# Variants of a nanobody against Rickettsia NusB

The target was the transcription antitermination protein NusB from Rickettsia massiliae.

Target sequence: MSSNKINKKSIARIAAVQAIYQNILQNNDDMDDIMQNVLSFYQNNNSITDLPENLKISLSISHFKMLVKSVFENINKLDEIIDNHLTNDKDPAHMPILLRALLRVSICELLFCPTTPAKVVINEYTDIANDMLNEHEIGFVNSVLDKIAKEHTRLI

Starting nanobody, numbered sequentially along the chain: QVQLVESGGGMVQPGGSLRLSCAASGFNFGLYYMSWVRRAPGKGPEWVSYILLGDRYAIYADSVKGRFTISRDNAKNTLYLQMNSLKPEDTALYYCARQDFFSLSPDFYWGQGTQVTVSS

Predicted starting complex, target first:
Amino acid sequence: MSSNKINKKSIARIAAVQAIYQNILQNNDDMDDIMQNVLSFYQNNNSITDLPENLKISLSISHFKMLVKSVFENINKLDEIIDNHLTNDKDPAHMPILLRALLRVSICELLFCPTTPAKVVINEYTDIANDMLNEHEIGFVNSVLDKIAKEHTRLI
Amino acid sequence: QVQLVESGGGMVQPGGSLRLSCAASGFNFGLYYMSWVRRAPGKGPEWVSYILLGDRYAIYADSVKGRFTISRDNAKNTLYLQMNSLKPEDTALYYCARQDFFSLSPDFYWGQGTQVTVSS
Repeated sequence: MSSNKINKKSIARIAAVQAIYQNILQNNDDMDDIMQNVLSFYQNNNSITDLPENLKISLSISHFKMLVKSVFENINKLDEIIDNHLTNDKDPAHMPILLRALLRVSICELLFCPTTPAKVVINEYTDIANDMLNEHEIGFVNSVLDKIAKEHTRLI
Repeated sequence: QVQLVESGGGMVQPGGSLRLSCAASGFNFGLYYMSWVRRAPGKGPEWVSYILLGDRYAIYADSVKGRFTISRDNAKNTLYLQMNSLKPEDTALYYCARQDFFSLSPDFYWGQGTQVTVSS
């Protein structure tokens, strides 16, 4: 087994963003269906045959499920926080789907998931944002998470 | 139309280095997981390396770990494989492959391949 093993919780965070993206894109509120579809994606149903088992992408299933469930439970609060960071001129309905999905998951873990230190959460989702989003969207994510970290982190 | 075009292959002596590139077009490259797969003469496909949406999430086959580095430049729609300390066993046709992050499809789309030959 190589020393370059990927953090299973980091993959779980990416998978949770995928799940919330699918929730928005498909207007699908069936949480269990979404989670099943995302987990199937990672369970090696790819067209490349003969892949060694140790090369499958593994994730923390418990962390993934906790994140998705927490987002669904708090979705109205999460959207209120997100929308309150928009200027008065911006229409919340026009926010790009991927940006909203990432913000829902990241704010949710920062505020409602006490098992991970806030600094770790911020670093993880900053890295994910840099991978998924453009410069303007990355800046917005950083601004929102920084403000929350200073004012409201871990209020529960 | 989706295209993946591999380049950078060639002949090299054992211990040498090559850098493979895969130019992508016709899709939003930054939203796809990418991989390098190789097919040695008379063998089926062998997975070489897999990369998620960013460079820090790379996985390698044990046979290449420490010698090969996968990376991506999402601004240039390009995937790379830096191959160092090459061995005759690395001789193969190397393919760039993608997997759709958003469709959750298990299917990979393949390029045409670039030949790497390591001769002793």

All structures and effects described here were predicted by computation, and none was tested experimentally.

## Phenylalanine in place of Tyr57

The first mutant, with phenylalanine in place of Tyr57 in CDR2, matched the starting design in silico. Both rings lay against the target's Ile6, Ser10, Ile11 and Ile14, which suggested that this largely nonpolar patch had little need of the hydroxyl. The starting design remained the reference, the best design so far.

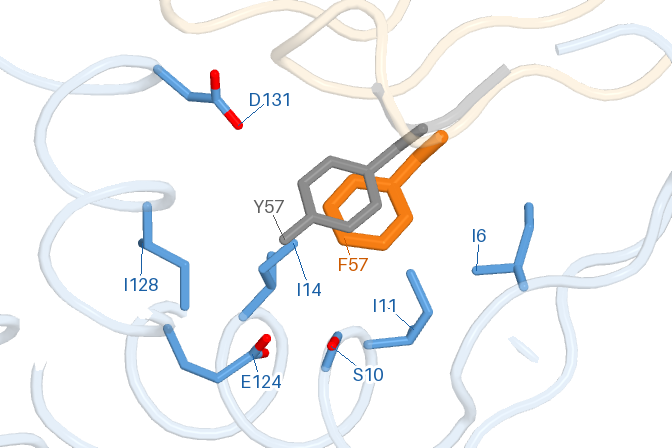
Phenylalanine (orange) in place of Tyr57 (gray), with target residues in blue, including Ile6, Ser10, Ile11 and Ile14. These views use one predicted model apiece and draw its polar contacts as dashes; the text counts only contacts that most of the models share.

## Lysine in place of Gly30

Lysine in place of Gly30, in CDR1, was predicted to boost binding greatly. Glycine had only grazed the target's Asp131, whereas lysine lay along target Met132 and hydrogen-bonded to the backbone of Leu133. Its hydrocarbon stem and charged tip probably suited a site offering both a greasy side chain and exposed backbone. This mutant became the reference.

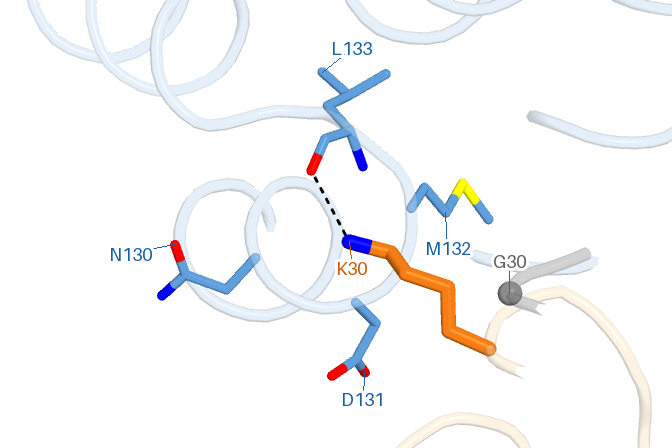
Lysine in place of Gly30, with target residues Asn130, Asp131, Met132 and Leu133.

## Leucine in place of Phe102

With leucine in place of Phe102, in CDR3, the nanobody outperformed the reference in silico. Leucine kept the contact with the target's Tyr21 and the hydrogen bond from its own backbone to target Gln22, though in this model it no longer reached Leu98. Nearby, the binder's Leu104 gained contact with target Gln18, so the smaller residue may have let the loop settle better. The change was carried forward.

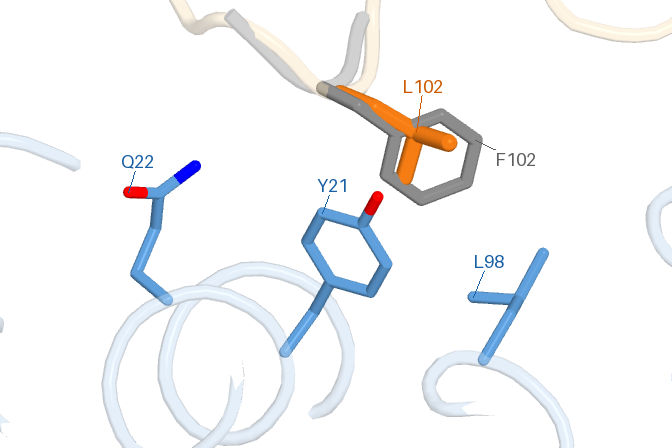
Leucine in place of Phe102, with target residues Tyr21, Gln22 and Leu98.

## Tryptophan in place of Leu102

Tryptophan in place of the binder's Leu102 was predicted to diminish binding sharply. It preserved leucine's contacts and added the target's Gln18, Leu98 and Met132, but the binder's Lys30 and Arg56 lost contact with target Asp131 and Asp127, respectively. The bulky ring may have been accommodated at a cost elsewhere, consistent with the order of leucine, then phenylalanine, then tryptophan. Leucine stayed.

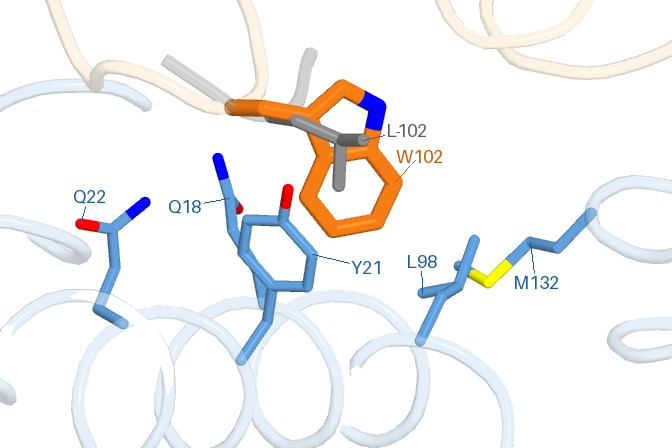
Tryptophan in place of Leu102, with target residues Gln18, Tyr21, Gln22, Leu98 and Met132.

## Phenylalanine in place of Tyr57, revisited

Phenylalanine in place of Tyr57, now in a binder carrying Lys30 and Leu102, left predicted binding about the same. Tyrosine had touched the target's Ile11 and Ile14, while phenylalanine touched Asn7 and Ile11. Either ring again seemed adequate, and the reference kept tyrosine.

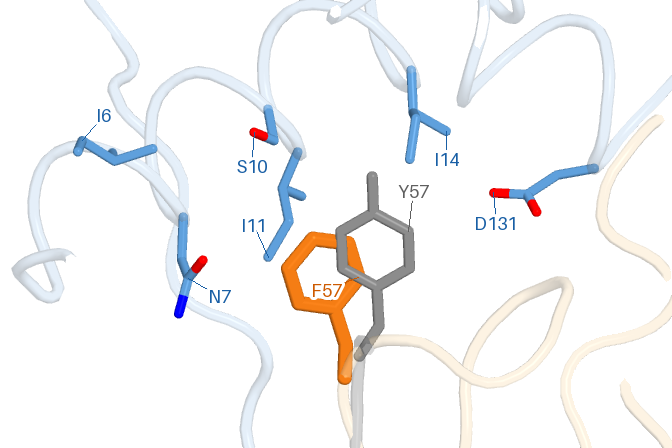
Phenylalanine in place of Tyr57, with target residues including Asn7, Ile11 and Ile14.

## Asparagine in place of Asp55

The mutant with asparagine in place of Asp55, in CDR2, outperformed the reference in silico. Neither residue made a lasting contact with NusB, so direct contacts did not explain the result. One possibility was that removing a negative charge helped a loop that faced the target's acidic Asp127 and Asp131. Asn55 joined the reference.

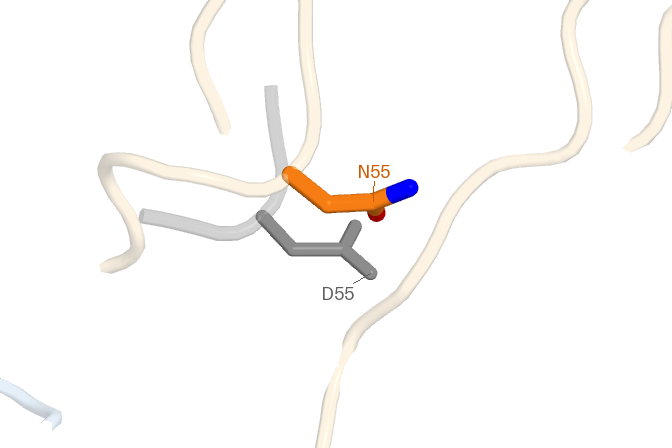
Asparagine in place of Asp55, with no target residue near enough to be drawn.

## Tyrosine in place of Phe108

Tyrosine in place of Phe108, in CDR3, made no appreciable difference to predicted binding. Phenylalanine had only brushed the target's Asn44; tyrosine hydrogen-bonded to it and also met Ser47 and Ile48 in the same target loop. A new hydrogen bond often just replaces one to water, which may be why nothing was gained. The change was not kept.

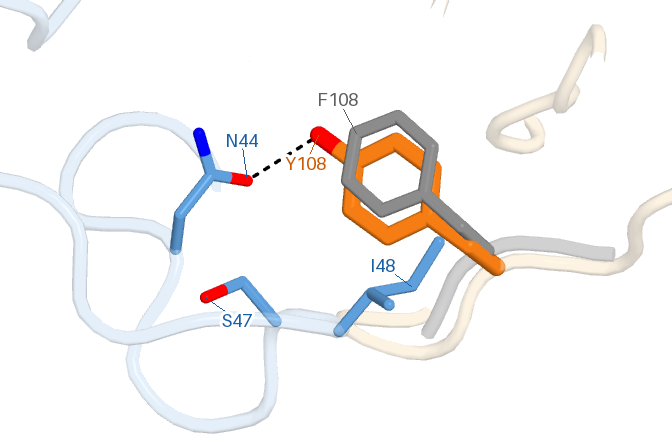
Tyrosine in place of Phe108, with target residues Asn44, Ser47 and Ile48.

## Histidine in place of Phe101

Histidine in place of Phe101, in CDR3, underperformed the reference in silico. Phenylalanine had nestled among the target's Ile14, Gln18 and Met132. Histidine added a side-chain hydrogen bond to Gln18 and touched target Phe41, but let go of Ile14 and Met132. The polar bond apparently could not repay that lost hydrophobic contact, and phenylalanine was retained.

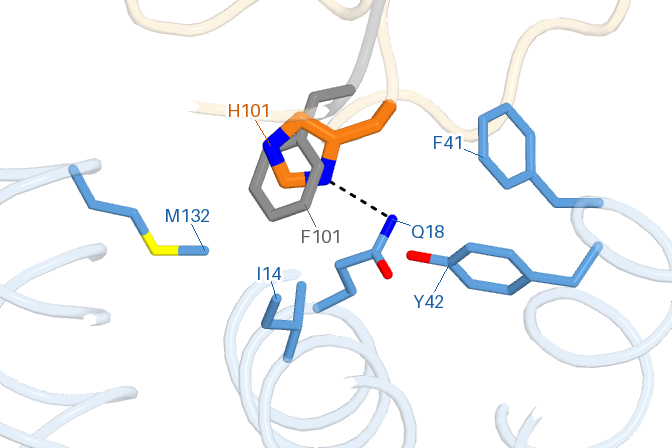
Histidine in place of Phe101, with target residues including Ile14, Gln18, Phe41 and Met132.

## Phenylalanine in place of Tyr33

In CDR1, phenylalanine in place of Tyr33 was predicted to diminish binding. The ring still met the target's Phe41, Tyr42 and Ile57, but the hydrogen bond to Tyr42 disappeared, and the binder's Leu31 lost touch with target Leu98. An aromatic ring here may have sat better with a hydroxyl to anchor it, although that did not establish that every side chain needed the bond. Tyrosine stayed.

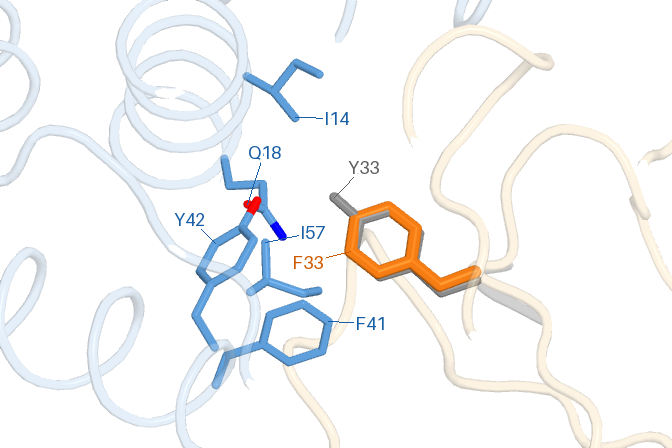
Phenylalanine in place of Tyr33, with target residues including Phe41, Tyr42 and Ile57.

## Asparagine in place of Leu31

Asparagine in place of Leu31, also in CDR1, underperformed by a wide margin in silico. Leucine had rested against the target's Leu98 and Met132. Asparagine found no stable partner, and the nanobody adopted a different pose. Since the two residues are similar in size, the likely cause was the loss of a hydrophobic anchor. The mutant was set aside.

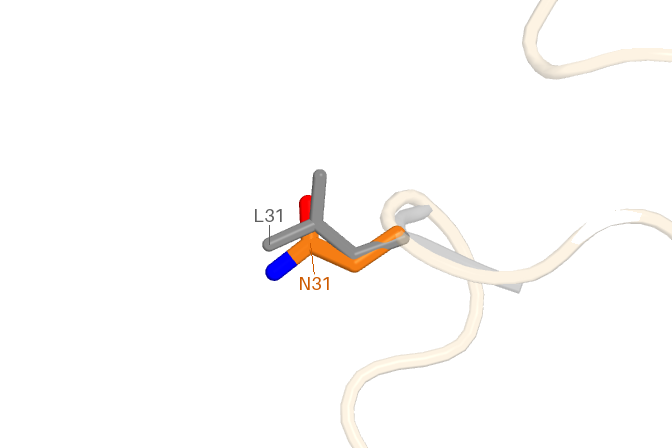
Asparagine in place of Leu31, with the old binder laid onto the new pose and no target residue close enough to draw.

## Phenylalanine in place of Leu31

Phenylalanine in place of the binder's Leu31 performed on a par with the reference in silico. The ring covered the same target residues, Leu98 and Met132. Taken with the asparagine result, this suggested that nonpolar character mattered more here than exact shape. The reference kept leucine.

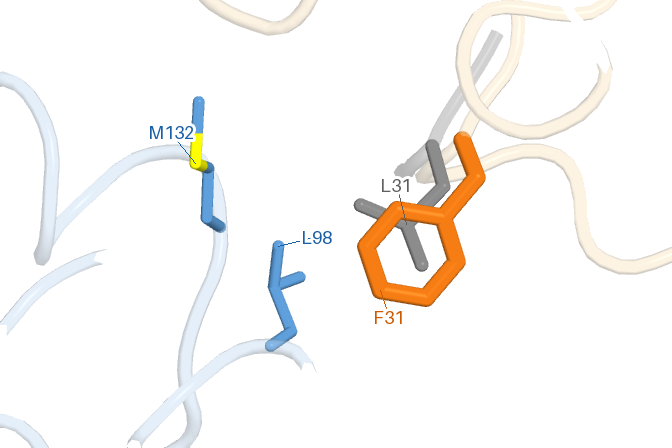
Phenylalanine in place of Leu31, with target residues Leu98 and Met132.

## Glutamate in place of Asp107

Predicted binding held steady with glutamate in place of Asp107, in CDR3. Aspartate had skimmed the target's Asn46, while the longer glutamate reached Ile48. Moving the same charge farther out along this target loop seemed to offer no net advantage, and aspartate remained.

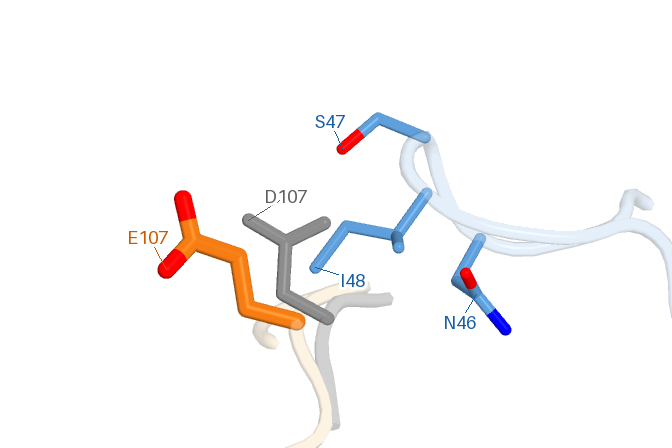
Glutamate in place of Asp107, with target residues Asn46, Ser47 and Ile48.

## Lysine in place of Leu53

Lysine in place of Leu53, in CDR2, was predicted to diminish binding severely. Leucine had leaned on the target's Met132. Lysine still touched it and formed hydrogen bonds with target Asn134 and, backbone to backbone, with Asp131, but the nanobody now sat differently on NusB. The original arrangement probably tolerated a charge poorly at this nonpolar contact. The change was dropped.

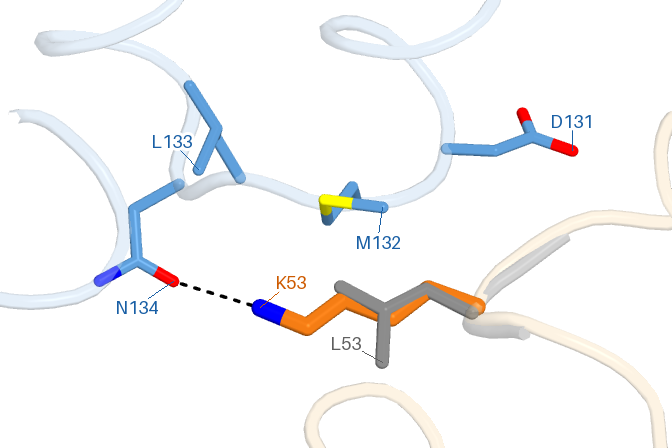
Lysine in place of Leu53, with the old binder laid onto the new pose and target residues Asp131, Met132, Leu133 and Asn134.

## Tyrosine in place of Ser103

The mutant carrying tyrosine in place of Ser103, in CDR3, came out level with the reference in silico. Both residues made only glancing contact with the target's Gln22, so the much larger ring presumably found room away from the interface. Serine was retained.

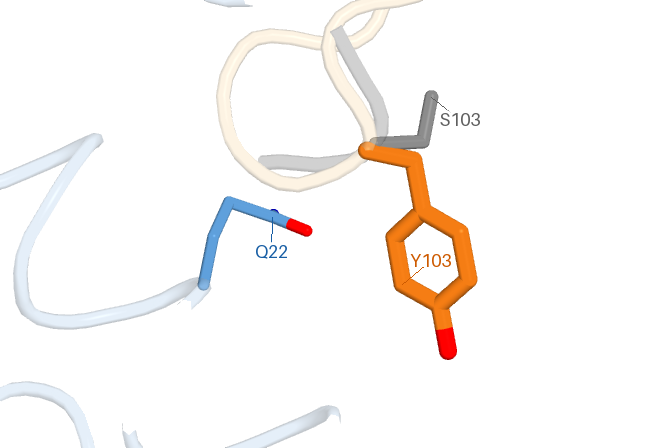
Tyrosine in place of Ser103, with target residue Gln22.

## Isoleucine in place of Tyr33

Isoleucine in place of Tyr33, in CDR1, left predicted binding essentially unchanged. It kept contact with the target's Phe41 but gave up Tyr42 and Ile57, so the hydrogen bond to Tyr42 was not indispensable. New hydrogen bonds elsewhere, including one from the binder's Tyr50 to the backbone of target Ile57, may have compensated. The contacts did not settle why isoleucine was tolerated when phenylalanine was not. The reference stood.

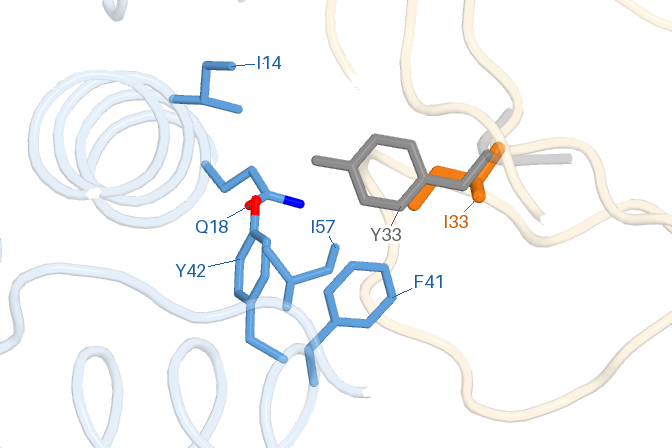
Isoleucine in place of Tyr33, with target residues including Phe41, Tyr42 and Ile57.

## Asparagine in place of Asp107

Asparagine in place of the binder's Asp107 was neutral in silico. A faint contact with the target's Asn46 became a hydrogen bond, while the binder's neighboring Pro106 lost its contact with that residue. As glutamate had also been neutral, neither length nor charge appeared critical here. This change was not adopted.

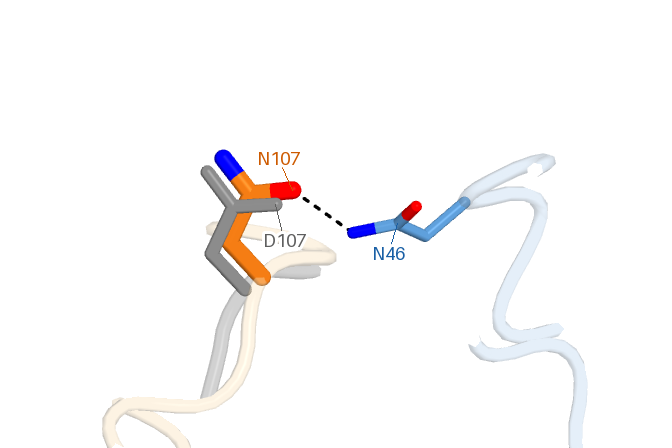
Asparagine in place of Asp107, with target residue Asn46.

## Aspartate in place of Gln99

With aspartate in place of Gln99, in CDR3, the nanobody underperformed in silico. Both residues touched the target's Phe41, but aspartate lacked glutamine's hydrogen bond to target Asn44. The binder's Leu31 also came away from target Leu98 and Met132. Aspartate may have been too short to reach, or its charge too costly to bury beside an aromatic ring. Glutamine stayed.

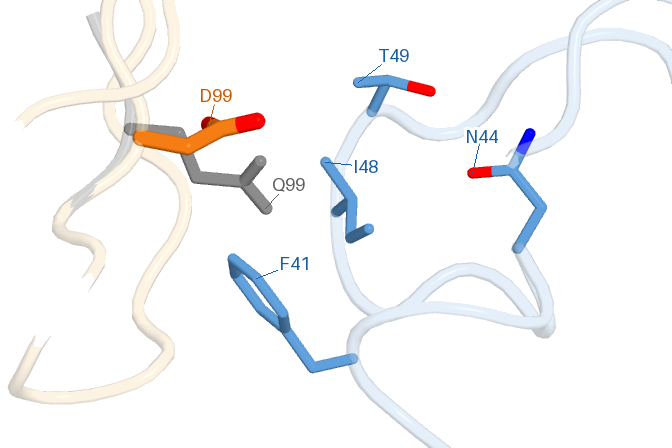
Aspartate in place of Gln99, with target residues Phe41, Asn44, Ile48 and Thr49.

## Arginine in place of Gln99

Arginine in place of the binder's Gln99 roughly equaled the reference in silico. It preserved the contact with the target's Phe41 and hydrogen-bonded to the target backbone at Phe41 and Asn44. Arginine and glutamine are both long hydrogen-bond donors, which plausibly set them apart from aspartate. The reference was unchanged.

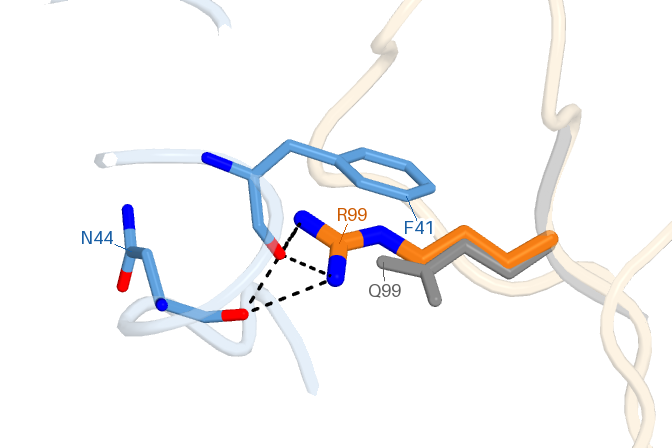
Arginine in place of Gln99, with target residues Phe41 and Asn44.

## Asparagine in place of Phe101

Asparagine in place of Phe101, in CDR3, was predicted to diminish binding greatly. It touched only the target's Phe41, having lost the contacts with Ile14, Gln18 and Met132 and the backbone hydrogen bond to Gln18. The binder's Lys30 also lost its hydrogen bonds to target Asn130 and Leu133. Together with the milder loss for histidine, this pointed to a need for a large nonpolar side chain, and phenylalanine was kept.

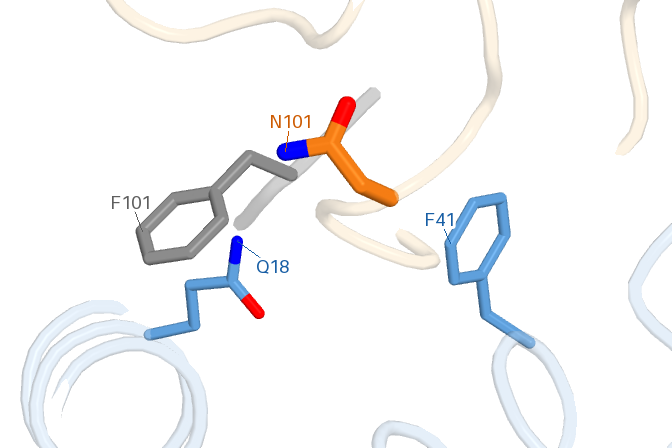
Asparagine in place of Phe101, with the old binder laid onto the new pose and target residues Gln18 and Phe41.

## Lysine, asparagine and leucine in place of Gly30, Asp55 and Phe102

The best design overall carried Lys30, Asn55 and Leu102. It far outperformed the starting nanobody in silico, and its interface was predicted with confidence.

Final sequence: QVQLVESGGGMVQPGGSLRLSCAASGFNFKLYYMSWVRRAPGKGPEWVSYILLGNRYAIYADSVKGRFTISRDNAKNTLYLQMNSLKPEDTALYYCARQDFLSLSPDFYWGQGTQVTVSS

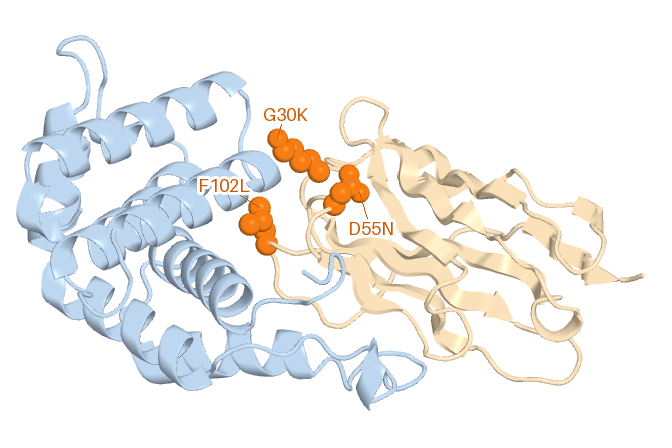
The whole final complex, with the target in pale blue, the binder in pale orange and the side chains that differ from the start as orange spheres.

## What the predictions favored against NusB

The predictions favored a hydrophobic cluster around the target's Met132, extending to its Leu98 and Ile14. The binder supplied it with leucine or phenylalanine at position 31, leucine at 53 and phenylalanine at 101. Beside that cluster, lysine at binder position 30 reached the target backbone and was strongly preferred to glycine.

Elsewhere on the binder, the models preferred leucine to an aromatic ring at 102, facing target Tyr21, and neutral asparagine to aspartate at 55. Near target Phe41, they favored a long hydrogen-bond donor at 99 and tyrosine or isoleucine at 33. Positions 57, 103, 107 and 108 accepted the changes tried without benefit. The binder's Trp47 and Leu104 also made broad contacts, but were never varied, so their preferences remained unknown.

The changes to avoid, by these predictions, were polar or charged residues at binder positions 31, 53 and 101, tryptophan at 102, aspartate at 99 and phenylalanine at 33. Extra contacts alone were a poor guide to predicted binding, and the favored designs all kept the nonpolar cluster intact.